Side-chain swaps in a minibinder against an antitoxin

The target is an antitoxin, or possibly one domain of it.

Target sequence: MTVTAMRQAKQGKDDHSPVVAAFWDFSAGREKLSEAERLQQIRDGFAADLVQAVKATFTLPERSLETLLNASISTLERRRRERKVLDPVASERLDRIAMVCQLAEDVFESRQAAAEWMSRANRSLGDQAPIMLCETEIGAKQVRRVLNALDWGGAA

Starting minibinder sequence: SHDEENKKLFEELRDELFKLLRESGGDQNEIFLVGRDKVQILEEKARDDIDNDDDLDDDEKEEAFERFHEYKKQLQQDLVMFS

Computed backbone of the complex, before any changes:
């Protein structure tokens, strides 16, 4: 049993993808931003590369991704190829998704569990996946209320 | 040891909560709240047992609480991953 064989057995697990890590790194930095800083970043636009990070992290079908970001796949791919930023609508939705996902990570203390919970249809949310509710601010508020109710607390 | 006892209690609780999930048709939110309440009871007992164990120094007590927290979060995560 070699170290290489052990590494390969672990590579098939979960969120070790660099693309998934990019999403969570983006999310982790947003909690400390003021509203003014968040607004400015949304107006500047986020890198279109983050679209693939969201898609991979939550295993989103292309149609769901289009609905969530209010843009066609072709538009999103063109912006990525051209190394451009997303438009303000998509950027605002990414900011909202990232903020809710940071709360989920705090509640579950696991990026894998947070991603699974955000992606799975939830009966308390009308059988919708929590991430799809983040399309609107009202939907995201509902997701936050459920997450806060599920919090089992941290270490003392 | 505290770890062995707490691990066994969490395994029993996990089995109970998984049974409830299967019976509820997968309504995770209600079962999460049941789990939270039951874990609070386990946590209260574990705090008393560890704090009153005169054979443990402060570092050992802290480690035992930390392992309890790990069992707690693993159970919560197992409920999320239940399919």
């Amino acid at each position: 049993m070699t170290v290489t064989a052990m590494r390969q057995a672990k590579q098939g697990k979960d969120d070790h993808s660099p693309v998934v890590a990019a999403f969570w790194d983006f999310s982790a930095g947003r909690e400390k931003l003021s509203e003014a800083e968040r607004l400015q970043q949304i107006r500047d636009g986020f890198a279109a590369d983050l679209v693939q990070a969201v898609k991979a992290t939550f295993t989103l079908p292309e149609r769901s991704l289009e609905t969530l970001l209010n843009a066609s796949i072709s538009t999103l791919e063109r912006r990525r190829r051209e190394r451009k930023v997303l438009d303000p609508v998509a950027s605002e939705r990414l900011d909202r998704i990232a903020m809710v996902c940071q709360l989920a990570e705090d509640v579950f203390e696991s990026r894998q569990a947070a991603a699974e919970w955000m992606s799975r249809a939830n009966r308390s949310l009308g059988d919708q996946a929590p991430i799809m509710l983040c399309e609107t601010e009202i939907g995201a508020k509902q997701v936050r209320r459920v997450l806060n109710a599920l919090d089992w607390g941290g270490a003392a | 040891s505290h770890d062995e006892e707490n691990k066994k209690l969490f395994e029993e609780l996990r089995d109970e909560l998984f049974k409830l999930l299967r019976e509820s048709g997968g309504d995770q939110n209600e079962i999460f709240l049941v789990g939270r309440d039951k874990v609070q009871i386990l946590e209260e007992k574990a705090r008393d047992d560890i704090d009153n164990d005169d054979d443990l120094d402060d570092d050992e007590k802290e480690e035992a609480f930390e392992r309890f927290h790990e069992y707690k979060k693993q159970l919560q995560q197992d409920l999320v991953m239940f399919s």

All structures and outcomes described here are computed predictions, and none has been tested experimentally.

1. The first mutant carries L75R in helix 3 of the binder, where the leucine rests against the target's W152. Once the swap is made, the predicted interaction is severely undermined, and the starting design remains the baseline. The mutant cannot be placed reliably on the target. A charged side chain is probably a poor substitute for leucine's hydrophobic surface beside the indole ring.

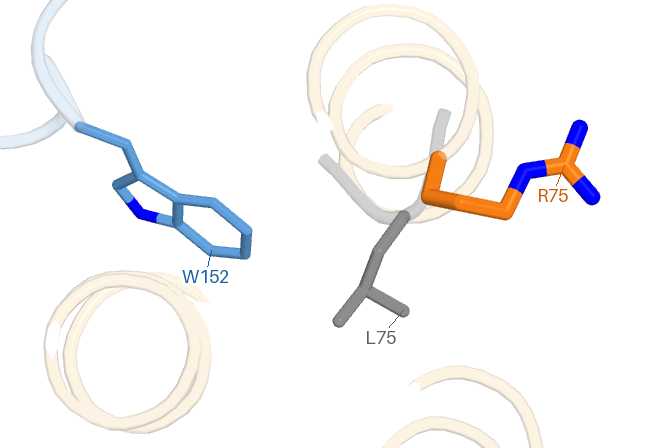
L75R beside target W152, with the mutant laid onto the earlier pose, the old side chain in gray, the new one in orange and the target in blue. These views use one predicted model apiece and draw its polar contacts as dashes; the text goes by what most predictions agree on, which may be fewer bonds.

2. Q76W replaces a helix 3 glutamine that lies against target F108 and W152 and hydrogen-bonds to the backbone of target L150. Upon this swap, the complex is predicted to form far less readily, and the baseline stands. No dependable binding geometry emerges. A rigid indole may be too bulky to fit between the target's aromatic residues while reaching its backbone.

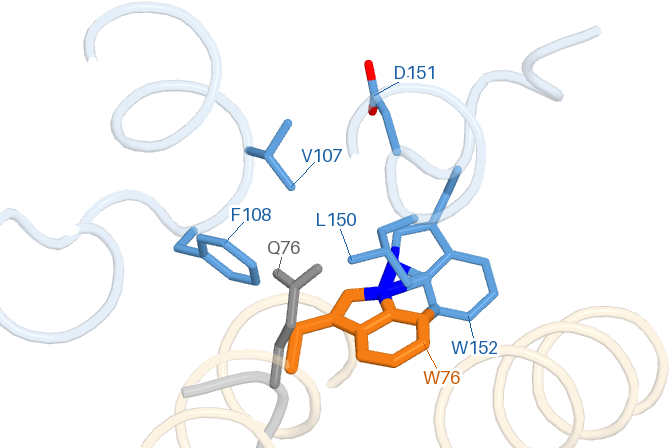
Q76W with target V107, F108, L150, D151 and W152.

3. Q76S exchanges the same glutamine, with its aromatic contacts and backbone bond, for a small polar residue. The verdict is greatly reduced predicted binding, so the glutamine stays. The binder's placement is again uncertain. Serine is probably too short to reach target L150 or cover the rings, suggesting that polarity alone is insufficient here.

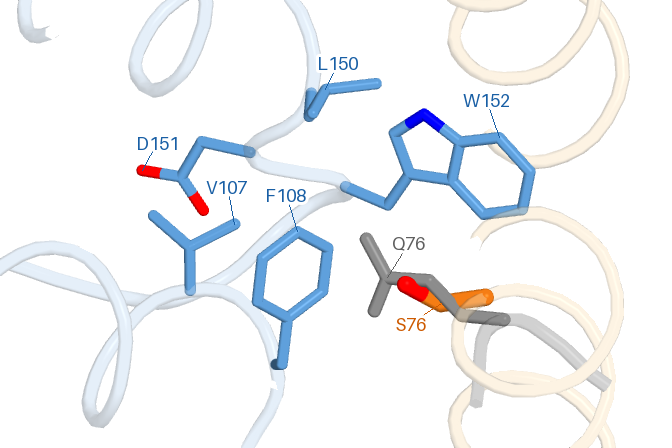
Q76S with target V107, F108, L150, D151 and W152.

4. L79R alters the binder leucine one helical turn beyond L75, which also touches target W152. Once arginine is introduced, the modelled interaction is much weaker, and the swap is dropped. No well-defined complex is obtained. The two leucines appear to form a nonpolar seat for the tryptophan that accommodates charge poorly.

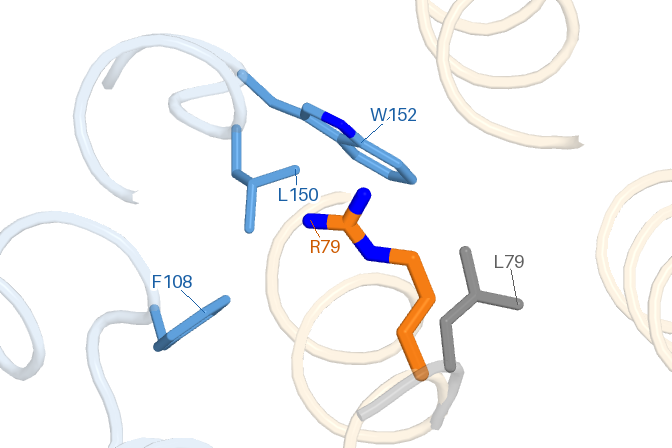
L79R, laid onto the earlier pose, with target F108, L150 and W152.

5. D51N neutralizes an aspartate in binder helix 2 that has no lasting contact with the target. Upon this swap, the complex is predicted to form more readily, and the mutant becomes the baseline. The asparagine also stays clear of the target, while binder K73 loses its hydrogen bond to the backbone of target G153. The contacts do not explain the gain, though removing a charge from this acidic stretch of the binder might ease internal repulsion.

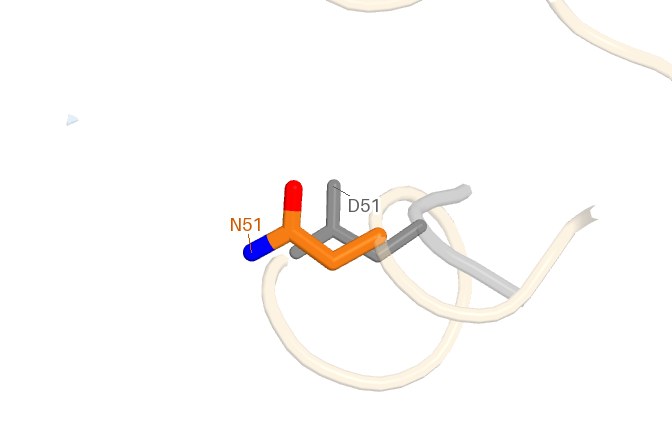
D51N, with no target residue near enough to be drawn.

6. H69N replaces a helix 3 histidine that hydrogen-bonds to target E109 and the backbone of A155, and lies along G154 and A155. The verdict is a large drop in predicted binding, leaving the baseline unchanged. Asparagine touches target A155 and bonds to the backbone of A156, but no longer holds E109. The binder shifts, and despite new contacts elsewhere, its N29 loses hydrogen bonds to target N122 and S124. Histidine may help set the pose by bridging E109 and the C-terminal tail of the target sequence.

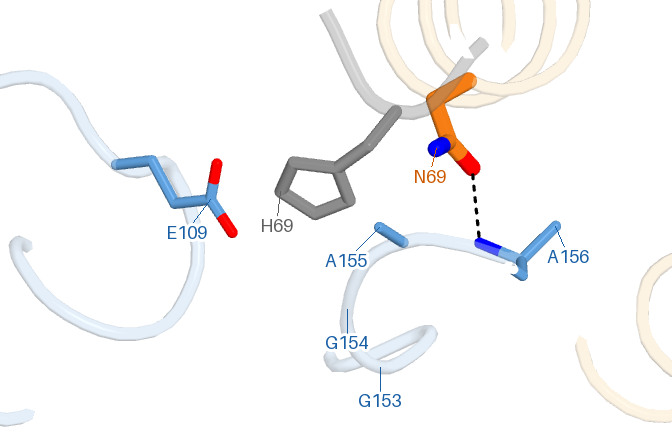
H69N with target E109 and G153 through A156.

7. F82Y adds a hydroxyl to a phenylalanine in the binder's terminal loop that only grazes target R120. Once it is added, the predicted interaction is essentially preserved, and the baseline is retained. The tyrosine's backbone hydrogen-bonds to R120, and binder L33 gains contact with target A149. A main-chain bond needs no particular side chain, which may explain why the hydroxyl matters so little.

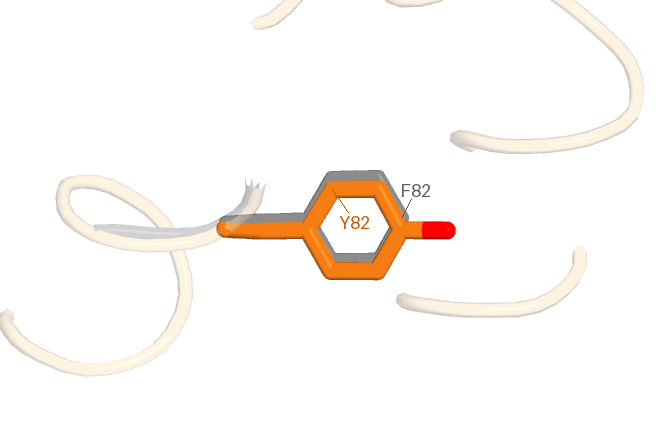
F82Y, with no target residue close enough to appear.

8. G35Y places an aromatic ring in binder helix 2, at a glycine in marginal contact with target W152. Upon this swap, the modelled complex forms much less readily, and glycine is kept. The mutant has no trustworthy placement. The absence of a side chain probably leaves room for the target's tryptophan, and tyrosine would crowd that space.

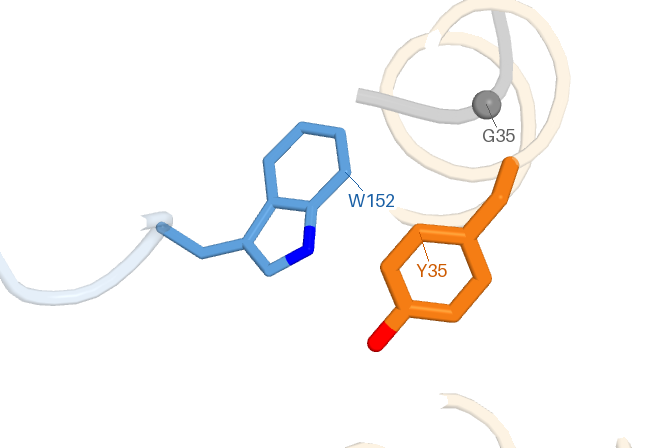
G35Y beside target W152.

9. S83T adds a methyl group to the binder's last residue, which just brushes target R120. The verdict is reduced predicted binding, so serine stays. Threonine makes only faint contact with target R120 and R123. Binder L33 gains contact with target A149, but hydrogen bonds disappear from binder N29, R36 and Q77 to target N122, A149 and E109, respectively. These losses may account for the decline, although their link to the terminal swap is unclear.

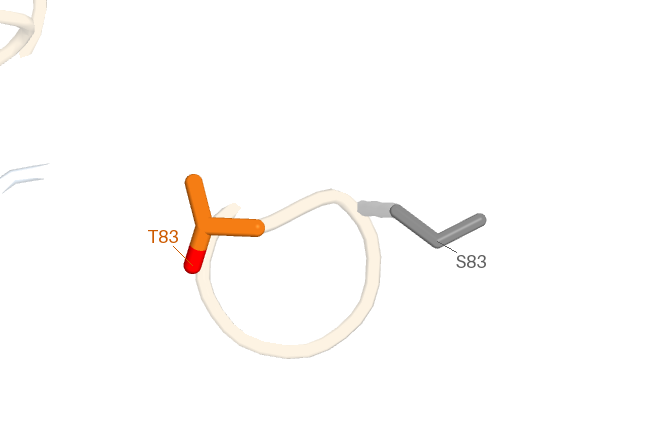
S83T, with the old binder laid onto the new pose and no target residue within drawing range.

10. This mutant combines R36S and H69W. The helix 2 arginine bonds to the backbone of target A149 and leans on W152, while the histidine links target E109 to the tail. Once both swaps are made, the predicted interaction is greatly weakened, and neither is kept. Serine still touches W152 and tryptophan lies along target G154 through A156, but the hydrogen bonds from both positions are gone, as is the one from binder K72 to target G154. Surface contact seemingly cannot replace this polar anchoring, though the swaps cannot be judged separately.

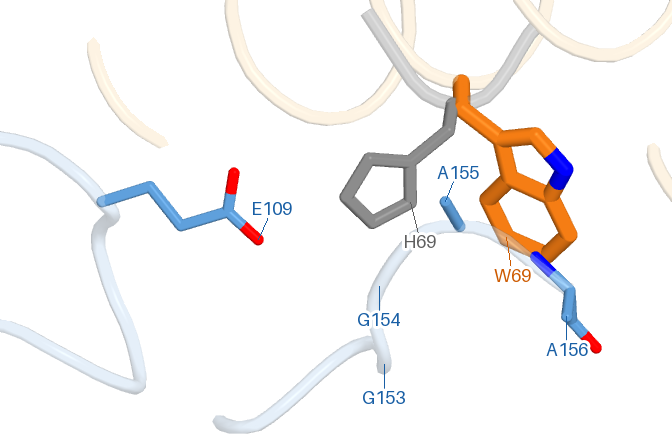
H69W, from the double mutant, with target E109 and G153 through A156.

11. R47K and K73E come together. The arginine in binder helix 2 skims target A156, and the lysine in helix 3 bonds to the backbone of target V107 and lies against E109. Upon these swaps, the complex is predicted to form far less readily, and the baseline holds. The binding geometry is unresolved. Repulsion between the new glutamate and E109 is a plausible cause, but a contribution from R47K cannot be excluded.

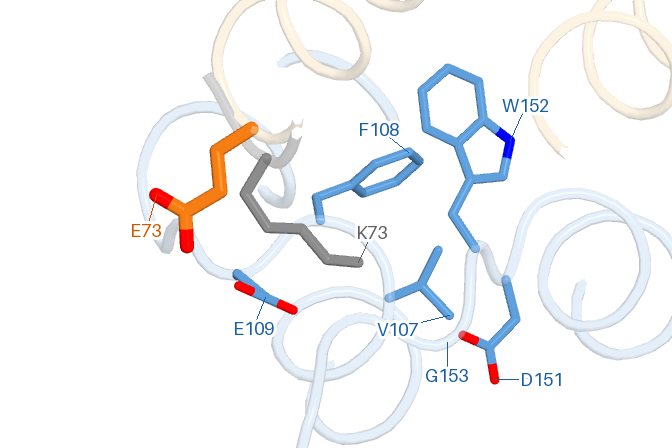
K73E, from the double mutant, with target V107 through E109 and D151 through G153.

12. E43M, at a helix 2 glutamate lightly touching target G154 and A156, is paired with Q76Y, at the glutamine contacting target F108, L150 and W152. The verdict is sharply reduced predicted binding, and both swaps are discarded. No credible pose results. Tyrosine may fit position 76 as poorly as tryptophan seems to, although this mutant does not isolate it.

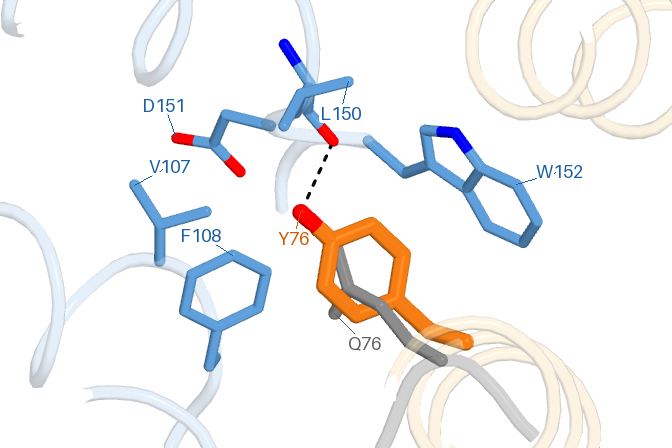
Q76Y, from the double mutant, with target V107, F108, L150, D151 and W152.

13. V80N changes a helix 3 valine that nestles among target F108, A113, E116 and W117, with its backbone bonded to R120. Once asparagine takes its place, the predicted interaction is badly undermined, so valine remains. The binder finds no reliable position on the target. Burying an amide in this largely nonpolar hollow probably costs hydration without supplying suitable hydrogen-bond partners.

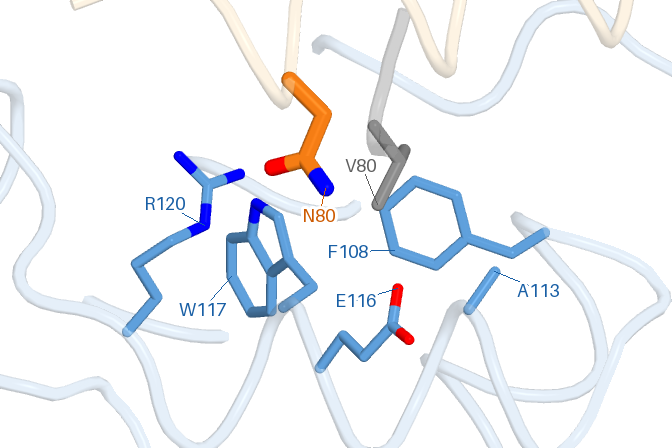
V80N with target F108, A113, E116, W117 and R120.

14. R36K keeps the positive charge at the binder position that bonds to the backbone of target A149 and flanks W152. Upon this swap, the modelled complex forms more readily, and the mutant, which also carries D51N, becomes the baseline. Lysine retains both contacts and adds a hydrogen bond to the backbone of target D151. Its compact ammonium group may fit between neighbouring carbonyls better than a flat guanidinium, while its hydrocarbon stem still covers the tryptophan.

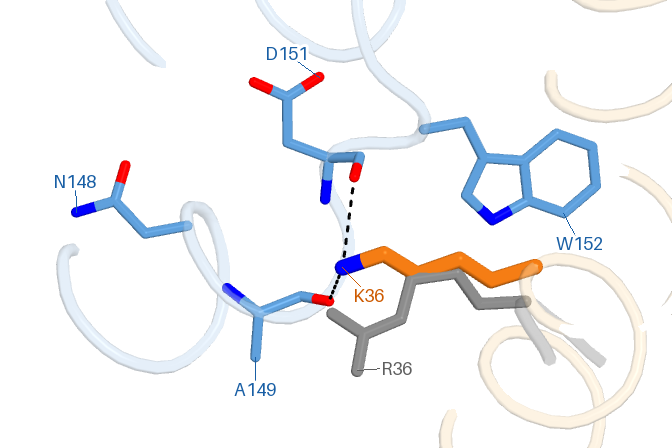
R36K with target N148, A149, D151 and W152.

15. K36W replaces that lysine, bonded to the backbone at target A149 and D151 and resting on W152, with an aromatic residue. The verdict is much poorer predicted binding, and lysine is retained. The new ring touches W152 but makes neither hydrogen bond, and the backbone of binder F32 also loses its bond to W152. Taken with the arginine, lysine and serine variants, this suggests that position 36 needs a long, flexible hydrogen-bond donor.

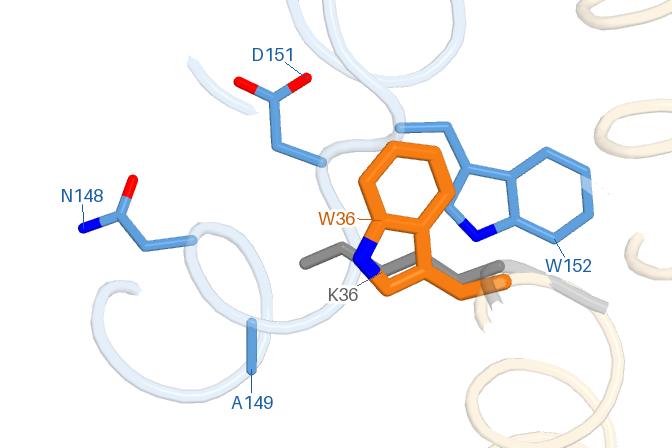
K36W with target N148, A149, D151 and W152.

16. S24T adds a methyl group in binder helix 1, at a serine with no persistent target contact. Once the swap is made, the predicted interaction is greatly weakened, and the baseline is unchanged. Threonine likewise stays off the target, yet binder Q28 loses its hydrogen bond to target R120, and binder Q77 its bond to the backbone of target E109. No direct contact explains this; the branched side chain may disturb the helix end and the adjoining loop.

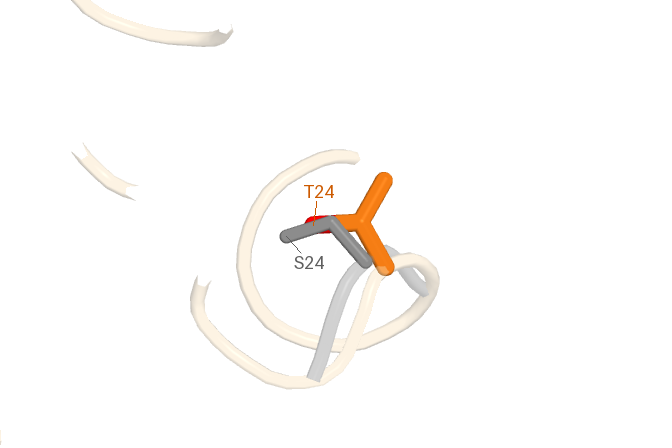
S24T, with the old binder laid onto the new pose and no target residue nearby to draw.

17. Q76K puts a positive charge in place of the binder glutamine that touches target F108 and W152 and bonds to the L150 backbone. Upon this swap, the complex is predicted to form about as readily, and the baseline stays. Lysine keeps the W152 contact but trades F108 and L150 for a bond to the backbone of target V107 and a salt bridge with E109. Binder N29 gains a bond to target W117, while binder H69 and K72 lose some of their hold on the tail. The gains and losses may cancel. Unlike serine and the aromatic residues, lysine shares glutamine's long, slender shape, which probably explains why it is tolerated.

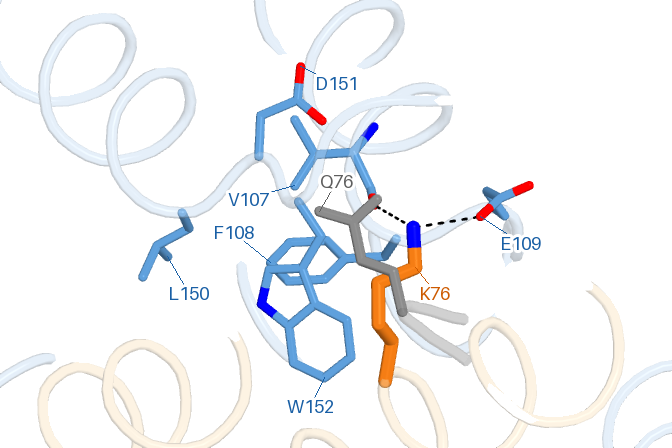
Q76K with target V107 through E109 and L150 through W152.

18. Q76K is now combined with F32L. In the baseline, binder Q76 contacts target F108, L150 and W152, while F32 in helix 2 lies against F108 and L150 and bonds through its backbone to W152. The verdict is improved predicted binding, and both swaps enter the baseline. Leucine gives up F108 but keeps the other contacts. Lysine now touches F108 and W152 and bonds to the backbone at both V107 and L150. Binder D27 and N29 gain bonds to target R123 and W117, respectively, while binder K73 loses its bond to V107. Since Q76K alone changes little, the smaller leucine may give lysine room to settle, although F32L is not tested by itself.

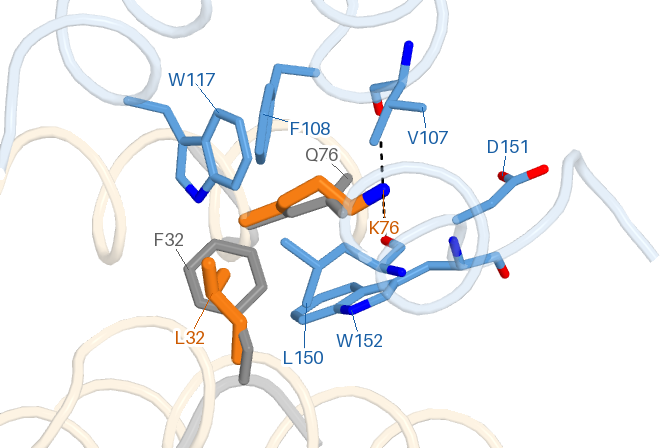
Q76K and F32L with target V107, F108, W117, L150, D151 and W152.

19. Q28V replaces a helix 2 glutamine that lies against and hydrogen-bonds to target R120, and S83N changes the binder's terminal serine, which now has no stable target contact. Once both are made, the predicted interaction is roughly preserved, and the baseline is kept. Valine only skims target W117 and R120, and asparagine remains unengaged. The glutamine's bond therefore seems dispensable, unless the second swap offsets its loss.

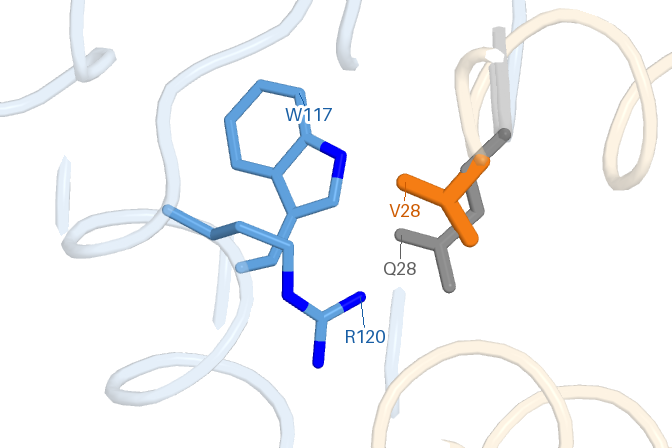
Q28V, from the double mutant, with target W117 and R120.

The best design is mutant 18, which carries F32L, R36K, D51N and Q76K. Its interface is modelled with confidence, and its predicted binding is far better than that of the starting design.

Final minibinder sequence: SHDEENKKLFEELRDELFKLLRESGGDQNEILLVGKDKVQILEEKARDDINNDDDLDDDEKEEAFERFHEYKKQLKQDLVMFS

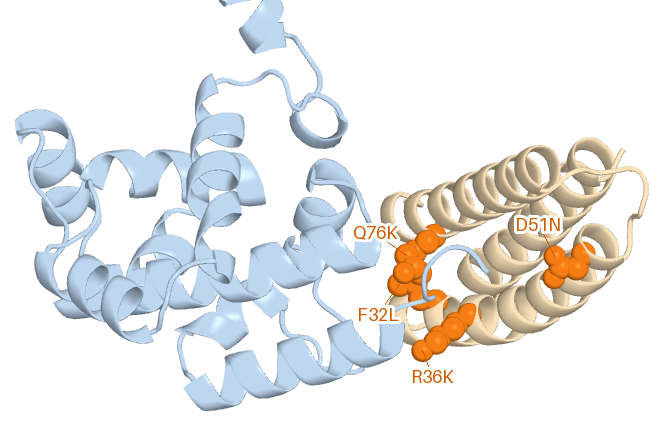
The whole final complex, with the target in pale blue, the binder in pale orange and the side chains that differ from the start as orange spheres.

The predictions favor a binder that encloses target W152 between helices 2 and 3. Binder V39, L75 and L79 supply nonpolar surface, the stems of K36, K72 and K76 flank the ring, and G35 appears to leave it room. Further hydrophobic anchoring comes from binder V80 against target F108 and W117, and from L32 and L33 against target L150.

Around this core, the predictions favor long, flexible donors that reach the target's backbone: lysine at binder position 36 for A149 and D151, and at position 76, alongside leucine at 32, for V107 and L150. They also favor keeping binder H69 as a bridge between target E109 and the tail, with N29 bonding to target W117 and N122 at the far edge.

The swaps to avoid, on these predictions, are arginine at binder positions 75 and 79, asparagine at 69 and 80, bulky aromatic residues at 35, 36 and 76, serine at 76, and probably an acid at 73 beside target E109. Outside the core, position 82 accepts tyrosine and position 51 favors asparagine over aspartate, but serine is preferred to threonine at 24 and 83, so even residues with little target contact can affect predicted binding.